Designing a nanobody against glutathione-dependent formaldehyde-activating GFA

The target, GFA from Pseudomonadota: MTQDYTGSCLCGAIAFELTGDIAAFFLCYCSRCRKGTGSAHAANLFAPDALIYWTRGAEHLRQYQHNNSRHCRSFCPTCASPMPQVQPDCIVIPAGCLDQVPEVPISAGICWSDRAKWVDGIAAADKTDGLPQNHSRR

The starting nanobody, numbered sequentially rather than by an antibody scheme: DVQLQASGGGSVQAGGSLRLSCVASQNISSFIFSGWYRQVPGSQRERVALIVNEEIKYAGSVEGRFTISRDNAKNSIYLQMNNLKPEDSAVYYCRAFDFRSYWGQGTQVTVSS

Predicted starting complex, target first:
């Protein structure tokens, strides 16, 4: 089943449309992915059969290849948003840059043993609607 | 670098069977996904079968006729192709992906009516 997605970087300088099937959704907890996102993991969608059409700003994309490792990132140089990485026969999409909810569920957390220690506390942390409130003055 | 070596192609009559093999130069279970693609001249390469983690996905046109399997001890993936049809004729490529794509050299499958 073909699905249509749209997405952009935070500043809007780069935008795209994605048409096709998403085969996998992985959360990678390795140290390179953590450093690359500045967070717990990289949340990536893998679309080996999808097509991407850049609606704005594709010429501004920058890529970083880490020391001939398999770690490569595409991003907007203005706002630092991660952007889809186009490989031969696969598009790797940071889940957070899509405007729609991906149709595929999370397939797995990978490199789990390399996760940051604080990741284990995320599920139990308090959840607030919006910014935290200072309740100490009550 | 990862190297993939595909083999097992050939010519068969419609209704026949073939088994494709692909041997990887490193641990095949270490890839995000691996599987088989095919391409006819003038068309885009299309997915036939993938192994994603522990899940197997098939193209609708081959489901029920083709079976992908993996042997981690031999660093190999296989495609058992049964009840072959002329429209299955193509160059078959194995693929492994770990943020880089690695492709086998291709093996020709030709199905005569």
């Amino acid at each position: 089943m073909t699905q249509d997605y749209t997405g952009s970087c935070l500043c809007g300088a780069i935008a795209f449309e994605l048409t096709g099937d998403i085969a996998a959704f992985f959360l990678c907890y390795c140290s390179r992915c953590r450093k690359g996102t500045g967070s717990a993991h990289a949340a990536n969608l893998f679309a080996p059969d999808a097509l991407i059409y850049w609606t704005r700003g594709a010429e501004h994309l920058r890529q970083y290849q880490h020391n001939n490792s398999r770690h490569c990132r595409s991003f907007c140089p203005t706002c630092a948003s991660p952007m889809p990485q186009v490989q031969p026969d696969c598009i790797v999409i940071p889940a957070g840059c899509l405007d729609q909810v991906p149709e595929v569920p999370i397939s797995a957390g990978i490199c789990w043993s390399d996760r940051a220690k604080w990741v284990d506390g995320i599920a139990a942390a308090d959840k607030t609607d919006g910014l935290p409130q200072n309740h100490s003055r009550r | 670098d990862v190297q993939l070596q595909a083999s097992g192609g050939g010519s068969v009559q419609a209704g026949g069977s073939l088994r494709l093999s692909c041997v990887a130069s490193q641990n095949i279970s270490s890839f995000i996904f691996s599987g088989w693609y095919r391409q006819v001249p003038g068309s885009q390469r299309e997915r036939v079968a993938l192994i994603v983690n522990e899940e197997i996905k098939y193209a609708g046109s081959v489901e029920g006729r083709f079976t992908i399997s993996r042997d981690n001890a031999k660093n190999s993936i296989y495609l058992q192709m049964n009840n072959l049809k002329p429209e299955d004729s193509a160059v078959y490529y194995c693929r492994a992906f770990d943020f880089r794509s690695y492709w086998g050299q291709g093996t020709q499958v030709t199905v005569s009516s």

All structures and binding outcomes here are computed predictions, not measurements.

Problem. Might the L50F, S101E mutant be expected to bind more poorly than the starting design?

Solution. Yes, poorer binding is expected. Neither L50 in the binder's CDR2 nor S101 in CDR3 has a steady target contact beforehand, and the mutant cannot be placed reliably, so contacts do not explain the loss. The starting design stays.

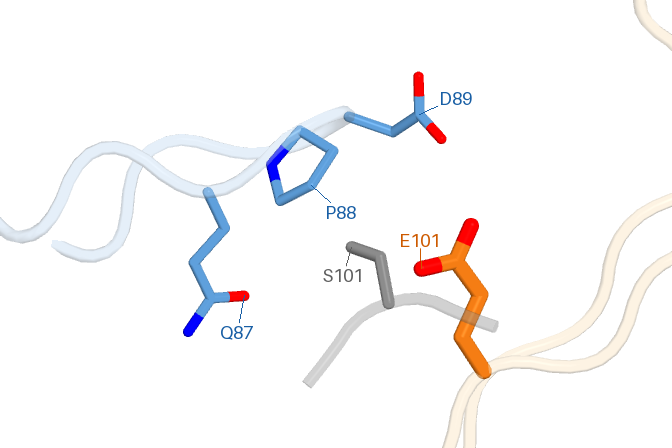
S101E near target Q87, P88 and D89, with the old side chain gray, the new one orange and target residues blue. Here and below, any dashes link polar atoms that lie close in one sampled model; the text counts only contacts that most of the models share.

Problem. Does N53M with R100Q give the target a stronger partner?

Solution. No, a roughly equivalent one is predicted. In CDR2, N53 only grazes target S107 and A108, whereas methionine lies against F26 and A108. In CDR3, glutamine sits closer against target R70 than R100 does. The added contact brings no clear gain, and neither replacement is kept.

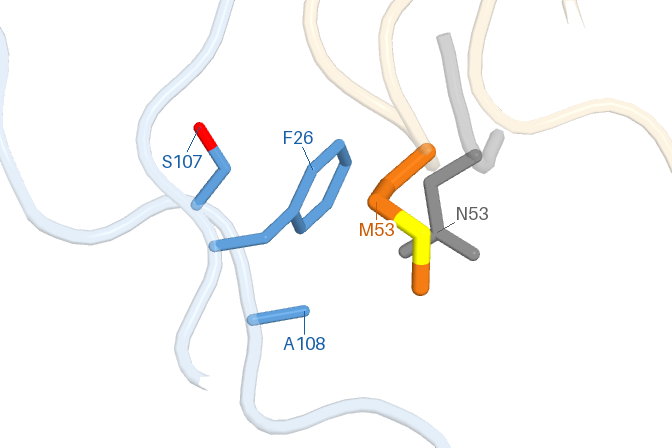
N53M with target F26, S107 and A108.

Problem. If the L50Y, F97R mutant were made, would it lose grip?

Solution. Yes, its predicted grip loosens greatly, and it is dropped. L50 has no steady contact, but F97 in CDR3 rests on target C90. The mutant has no dependable pose. A charge may suit that largely nonpolar spot badly, though the tyrosine could also be responsible.

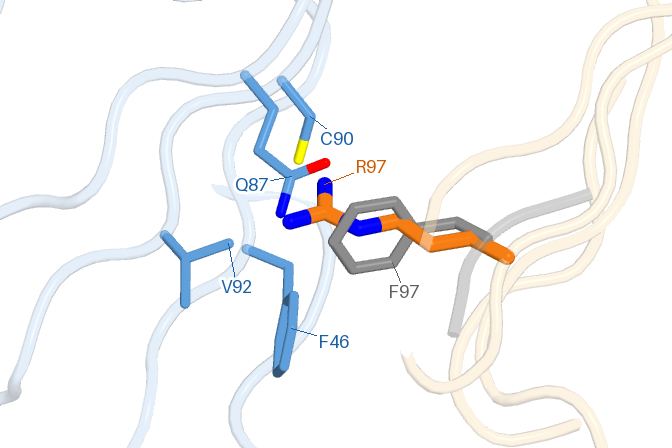
F97R laid onto the earlier design's pose, with target F46, Q87, C90 and V92.

Problem. Does F99Q with R100L weaken the binder's hold?

Solution. No, the modelled hold is about the same. In CDR3, position 99 trades contact with target F46 for contact with R70 and a backbone hydrogen bond to Q87. L100 leans on R70, which arginine only brushes. Binder V52 gains target A23, and K57 bonds with D21 and I22. These gains may offset the lost aromatic contact, but the starting design stays.

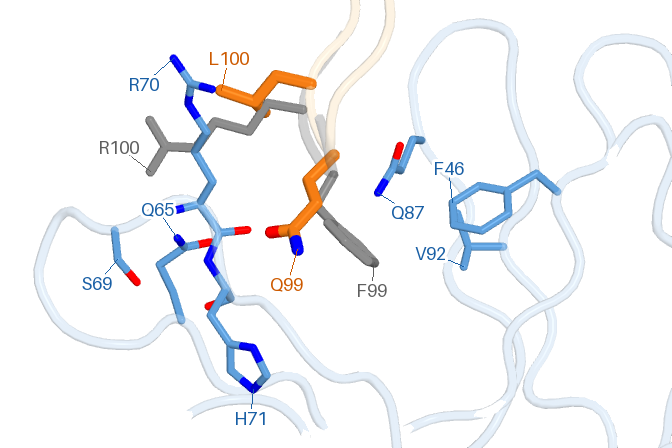
F99Q and R100L with target residues including F46, R70 and Q87.

Problem. If F33M and F99Y were made, would binding suffer?

Solution. No, it is predicted to hold about steady. Methionine in CDR1 keeps the contact F33 makes with target P48. Y99 retains target F46 and adds F26 and I110, but the whole pose shifts, and the wider contact brings no net benefit. The pair is set aside.

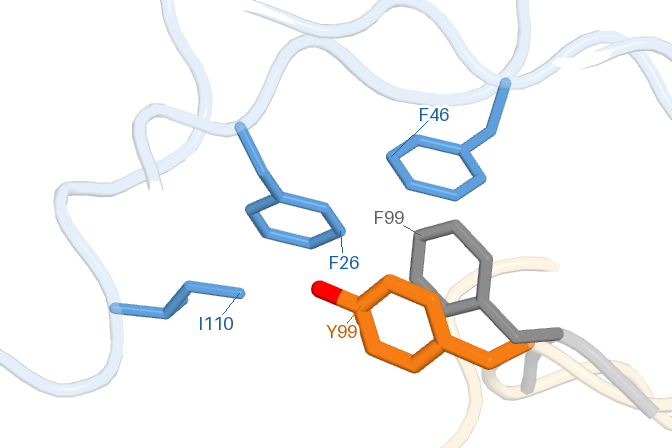
F99Y with target F26, F46 and I110, the old binder laid onto the new pose.

Problem. Might the E55R, F99Y mutant be expected to bind more poorly?

Solution. No, it should bind far better, and it becomes the best design so far. E55 in CDR2 has no steady contact, while arginine lightly touches target A23, A24, V104, P105 and S107. Y99 keeps F46 and adds R70 and V92. Binder K57 gains a salt bridge to target D21, and W103 a hydrogen bond to D89. Swapping an acid for a base may suit a surface bearing D21, but neither replacement is tested alone.

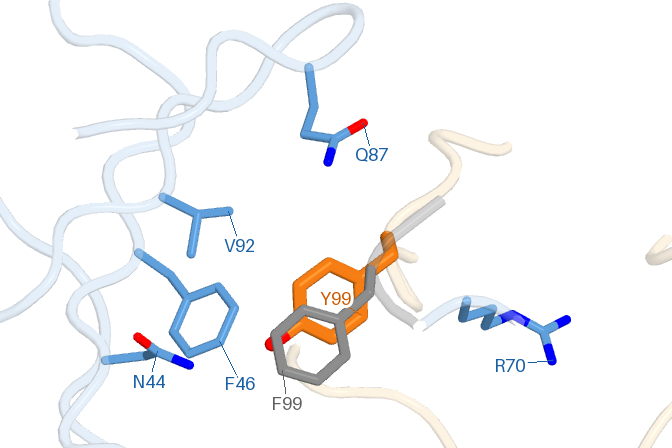
F99Y with target N44, F46, R70, Q87 and V92.

Problem. Does F97W make a stronger partner than the best design so far?

Solution. Yes, a stronger one is predicted, and W97 is kept. F97 now contacts target F46, Q87 and C90. Tryptophan preserves these, reaches V92 and hydrogen-bonds to the P88 backbone. Nearby, binder Y99 gains Q87 and S101 gains P88. This lone replacement earns the credit, probably because its larger ring covers more surface and carries an NH donor that phenylalanine lacks.

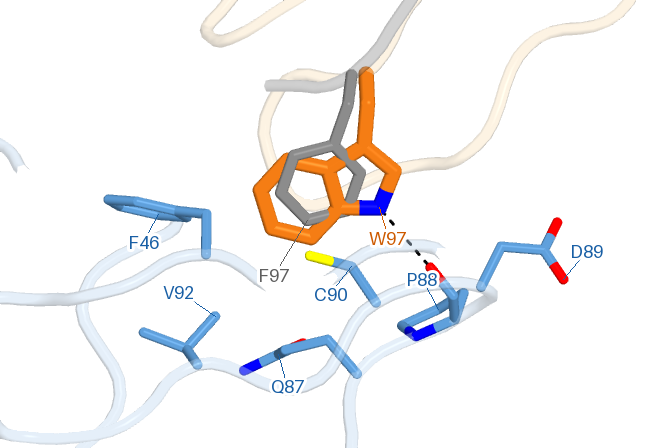
F97W with target F46, Q87, P88, D89, C90 and V92.

Problem. If the K57M, S101N mutant were made, would it lose grip?

Solution. No, its predicted grip tightens, and both replacements carry forward. In CDR2, K57 gives up its salt bridge to target D21 and its bond to the I22 backbone, and methionine lies along D21 and A23. N101, like serine, touches P88 and hydrogen-bonds to D89. Binder R47 and L50 engage target P48, and R55 settles on V104, although the binder's I32, W97 and W103 lose contacts with F26, V92 and D89 respectively. The lysine's salt bridge appears dispensable.

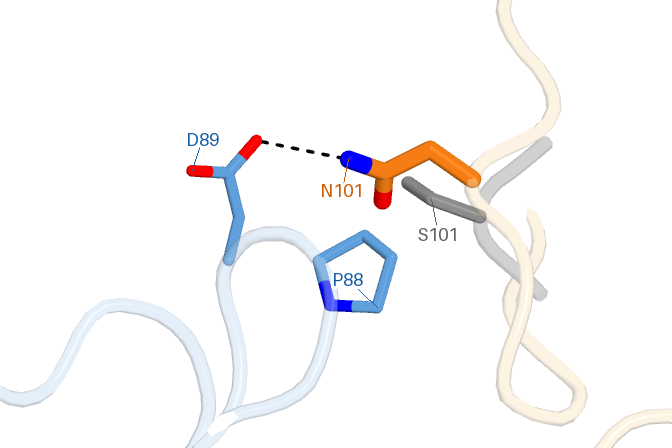
S101N with target P88 and D89.

Problem. Does M57D with D98E weaken the hold?

Solution. Yes, the modelled hold is much reduced, so both are discarded. D57 loses methionine's contacts, plausibly repelled by target D21. In CDR3, E98 keeps the salt bridge D98 makes with target R70, but not its close fit. Binder R47 and L50 also let go of P48, and R47 loses its salt bridge to D49.

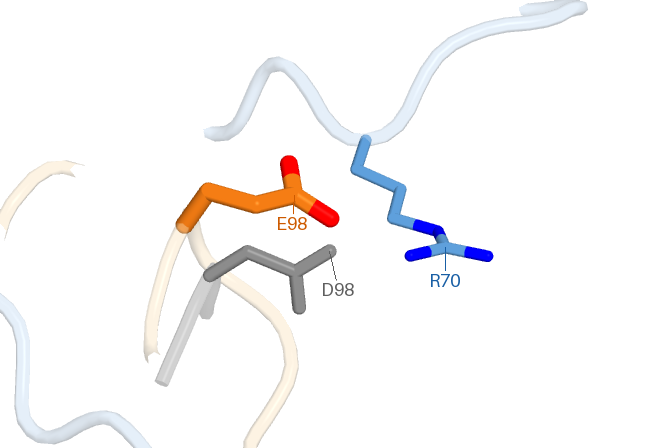
D98E with target R70.

Problem. If N53H and W97F were made, would binding suffer?

Solution. Yes, predicted binding suffers greatly, and the mutant is dropped. H53 adds target A108 to asparagine's contact with F26. F97 keeps F46 and C90 but loses Q87 and the P88 backbone bond, and binder R47, L50 and R95 lose contacts at P48 and D49. Since F97W helps on its own, its reversal is the likelier cause.

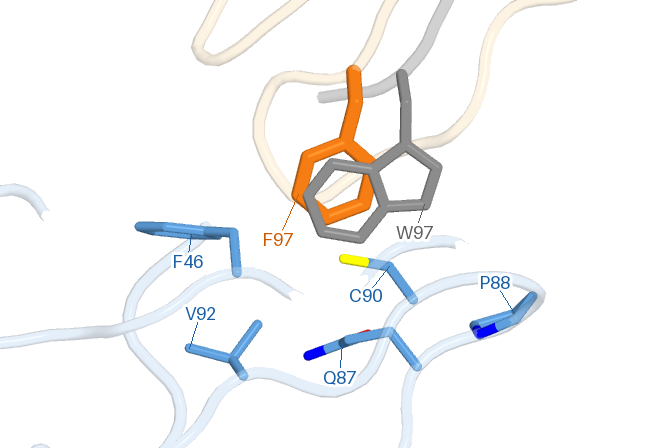
W97F with target F46, Q87, P88, C90 and V92.

Problem. Might the I32V, W97Q mutant be expected to bind more poorly?

Solution. Yes, far poorer binding is expected, and neither replacement stays. I32 in CDR1 and W97 both rest on target F46, and the mutant has no trustworthy pose. Shrinking both probably strips too much nonpolar surface from that patch.

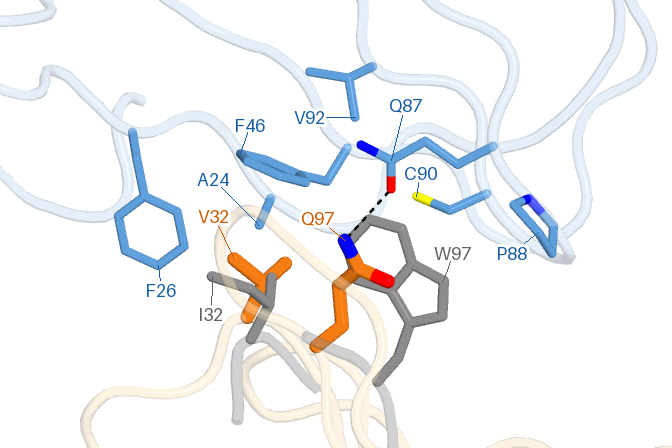
W97Q and I32V with target residues including F26, F46, P88 and C90.

Problem. Does V52A with N53H give the target a stronger partner?

Solution. Yes, a stronger one is predicted, making this the best design so far. V52 in CDR2 presses against target A23, A24 and F26, which alanine only skims. H53 contacts F26 and adds A108, while binder I32 regains F26. The smaller residue may let its neighbors settle, though the two effects cannot be separated.

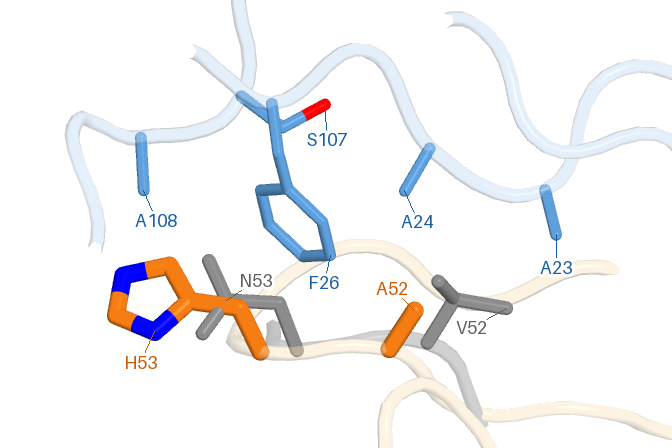
N53H and V52A with target A23, A24, F26, S107 and A108.

Problem. If the R95P, D98N mutant were made, would it lose grip?

Solution. Yes, its predicted grip loosens, so it is set aside. R95 in CDR3 forms a salt bridge with target D49 and a hydrogen bond to the D89 backbone; proline makes neither. N98 still hydrogen-bonds to target R70 but loses the salt bridge and snug contact. Losing two charge pairs probably outweighs the new contacts of binder W97 and Y99 with V92.

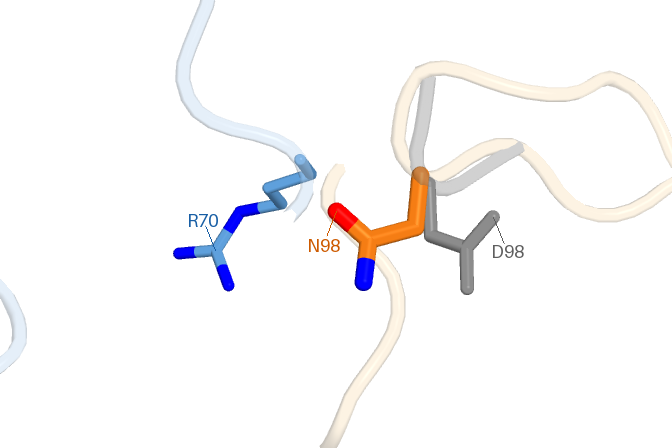
D98N with target R70.

Problem. Does M57L with R95G weaken the hold?

Solution. Yes, the modelled hold is reduced, and neither is kept. Leucine preserves methionine's contacts with target D21 and A23, but glycine loses both of arginine's links. Binder framework residue Y37 loses target D49, and R100 comes near the like-charged target R70. Removing R95 again seems the likelier cause.

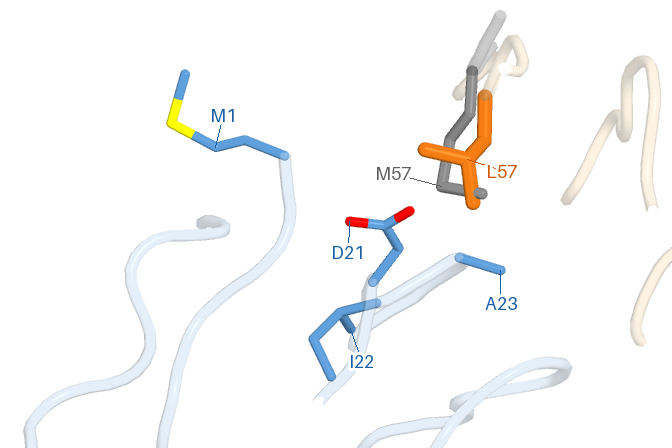
M57L with target M1, D21, I22 and A23.

Problem. If A52Y and W97G were made, would binding suffer?

Solution. Yes, predicted binding suffers severely, and the mutant is dropped. No reliable pose emerges. Glycine removes the ring that covers target F46, Q87 and C90 and bonds to P88, while tyrosine may crowd A23, A24 and F26, which alanine just touches. Either could account for the loss.

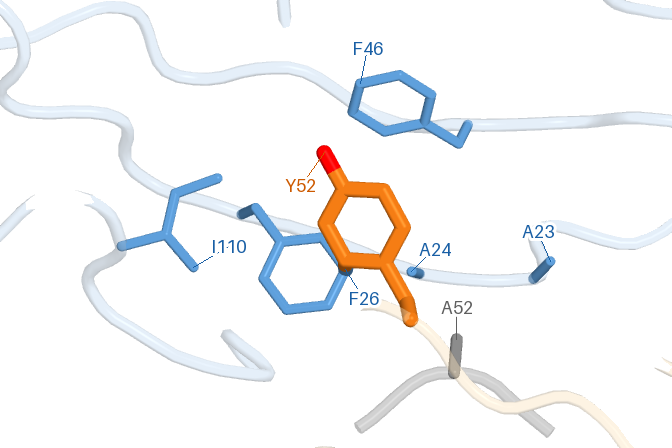
A52Y with target A23, A24, F26, F46 and I110.

Problem. Might the F33W, R55I mutant be expected to bind more poorly?

Solution. Yes, poorer binding is expected, so neither stays. W33 touches target P48 and C90, as phenylalanine does. R55 hydrogen-bonds to the backbone of target I22 and A23 and lies against V104, whereas isoleucine only brushes A23 and S107. Those lost bonds are a plausible cause, although binder R100 also nears target R70.

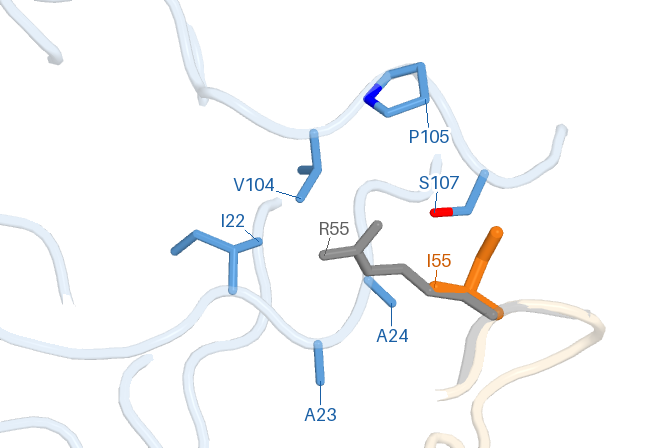
R55I with target I22, A23, A24, V104, P105 and S107.

The best design overall carries V52A, N53H, E55R, K57M, F97W, F99Y and S101N. It has a confidently modelled interface and is predicted to bind far better than the start.

Its sequence: DVQLQASGGGSVQAGGSLRLSCVASQNISSFIFSGWYRQVPGSQRERVALIAHERIMYAGSVEGRFTISRDNAKNSIYLQMNNLKPEDSAVYYCRAWDYRNYWGQGTQVTVSS

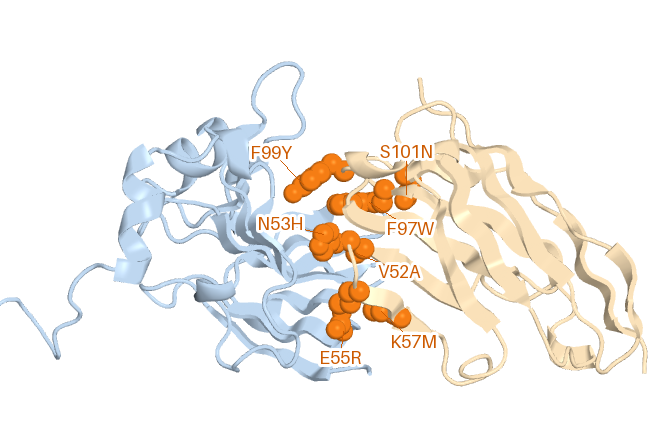
The final complex, with the target pale blue, the binder pale orange and side chains that differ from the start as orange spheres.

Against this target, the predictions favor ring and nonpolar side chains over F26, F46, P48 and C90. The clearest preference is tryptophan at binder position 97, which also bonds to the P88 backbone. Binder I32, F33, L50 and Y99 complete that cover. In CDR2, the favored combination is a small residue at 52, histidine at 53 against target F26 and A108, arginine at 55 reaching the I22 and A23 backbone, and methionine at 57 along D21 and A23.

Around this core, the predictions favor complementary polar groups: binder R47 with target D21 and D49, R95 and Y37 with D49, D98 with R70, and N101 with D89. They disfavor mutants that replace W97, remove R55 or R95, put an acid at 57 or put an aromatic ring at 50 or 52. These cautions come from paired replacements, so each is less certain than the preference for tryptophan over phenylalanine at 97.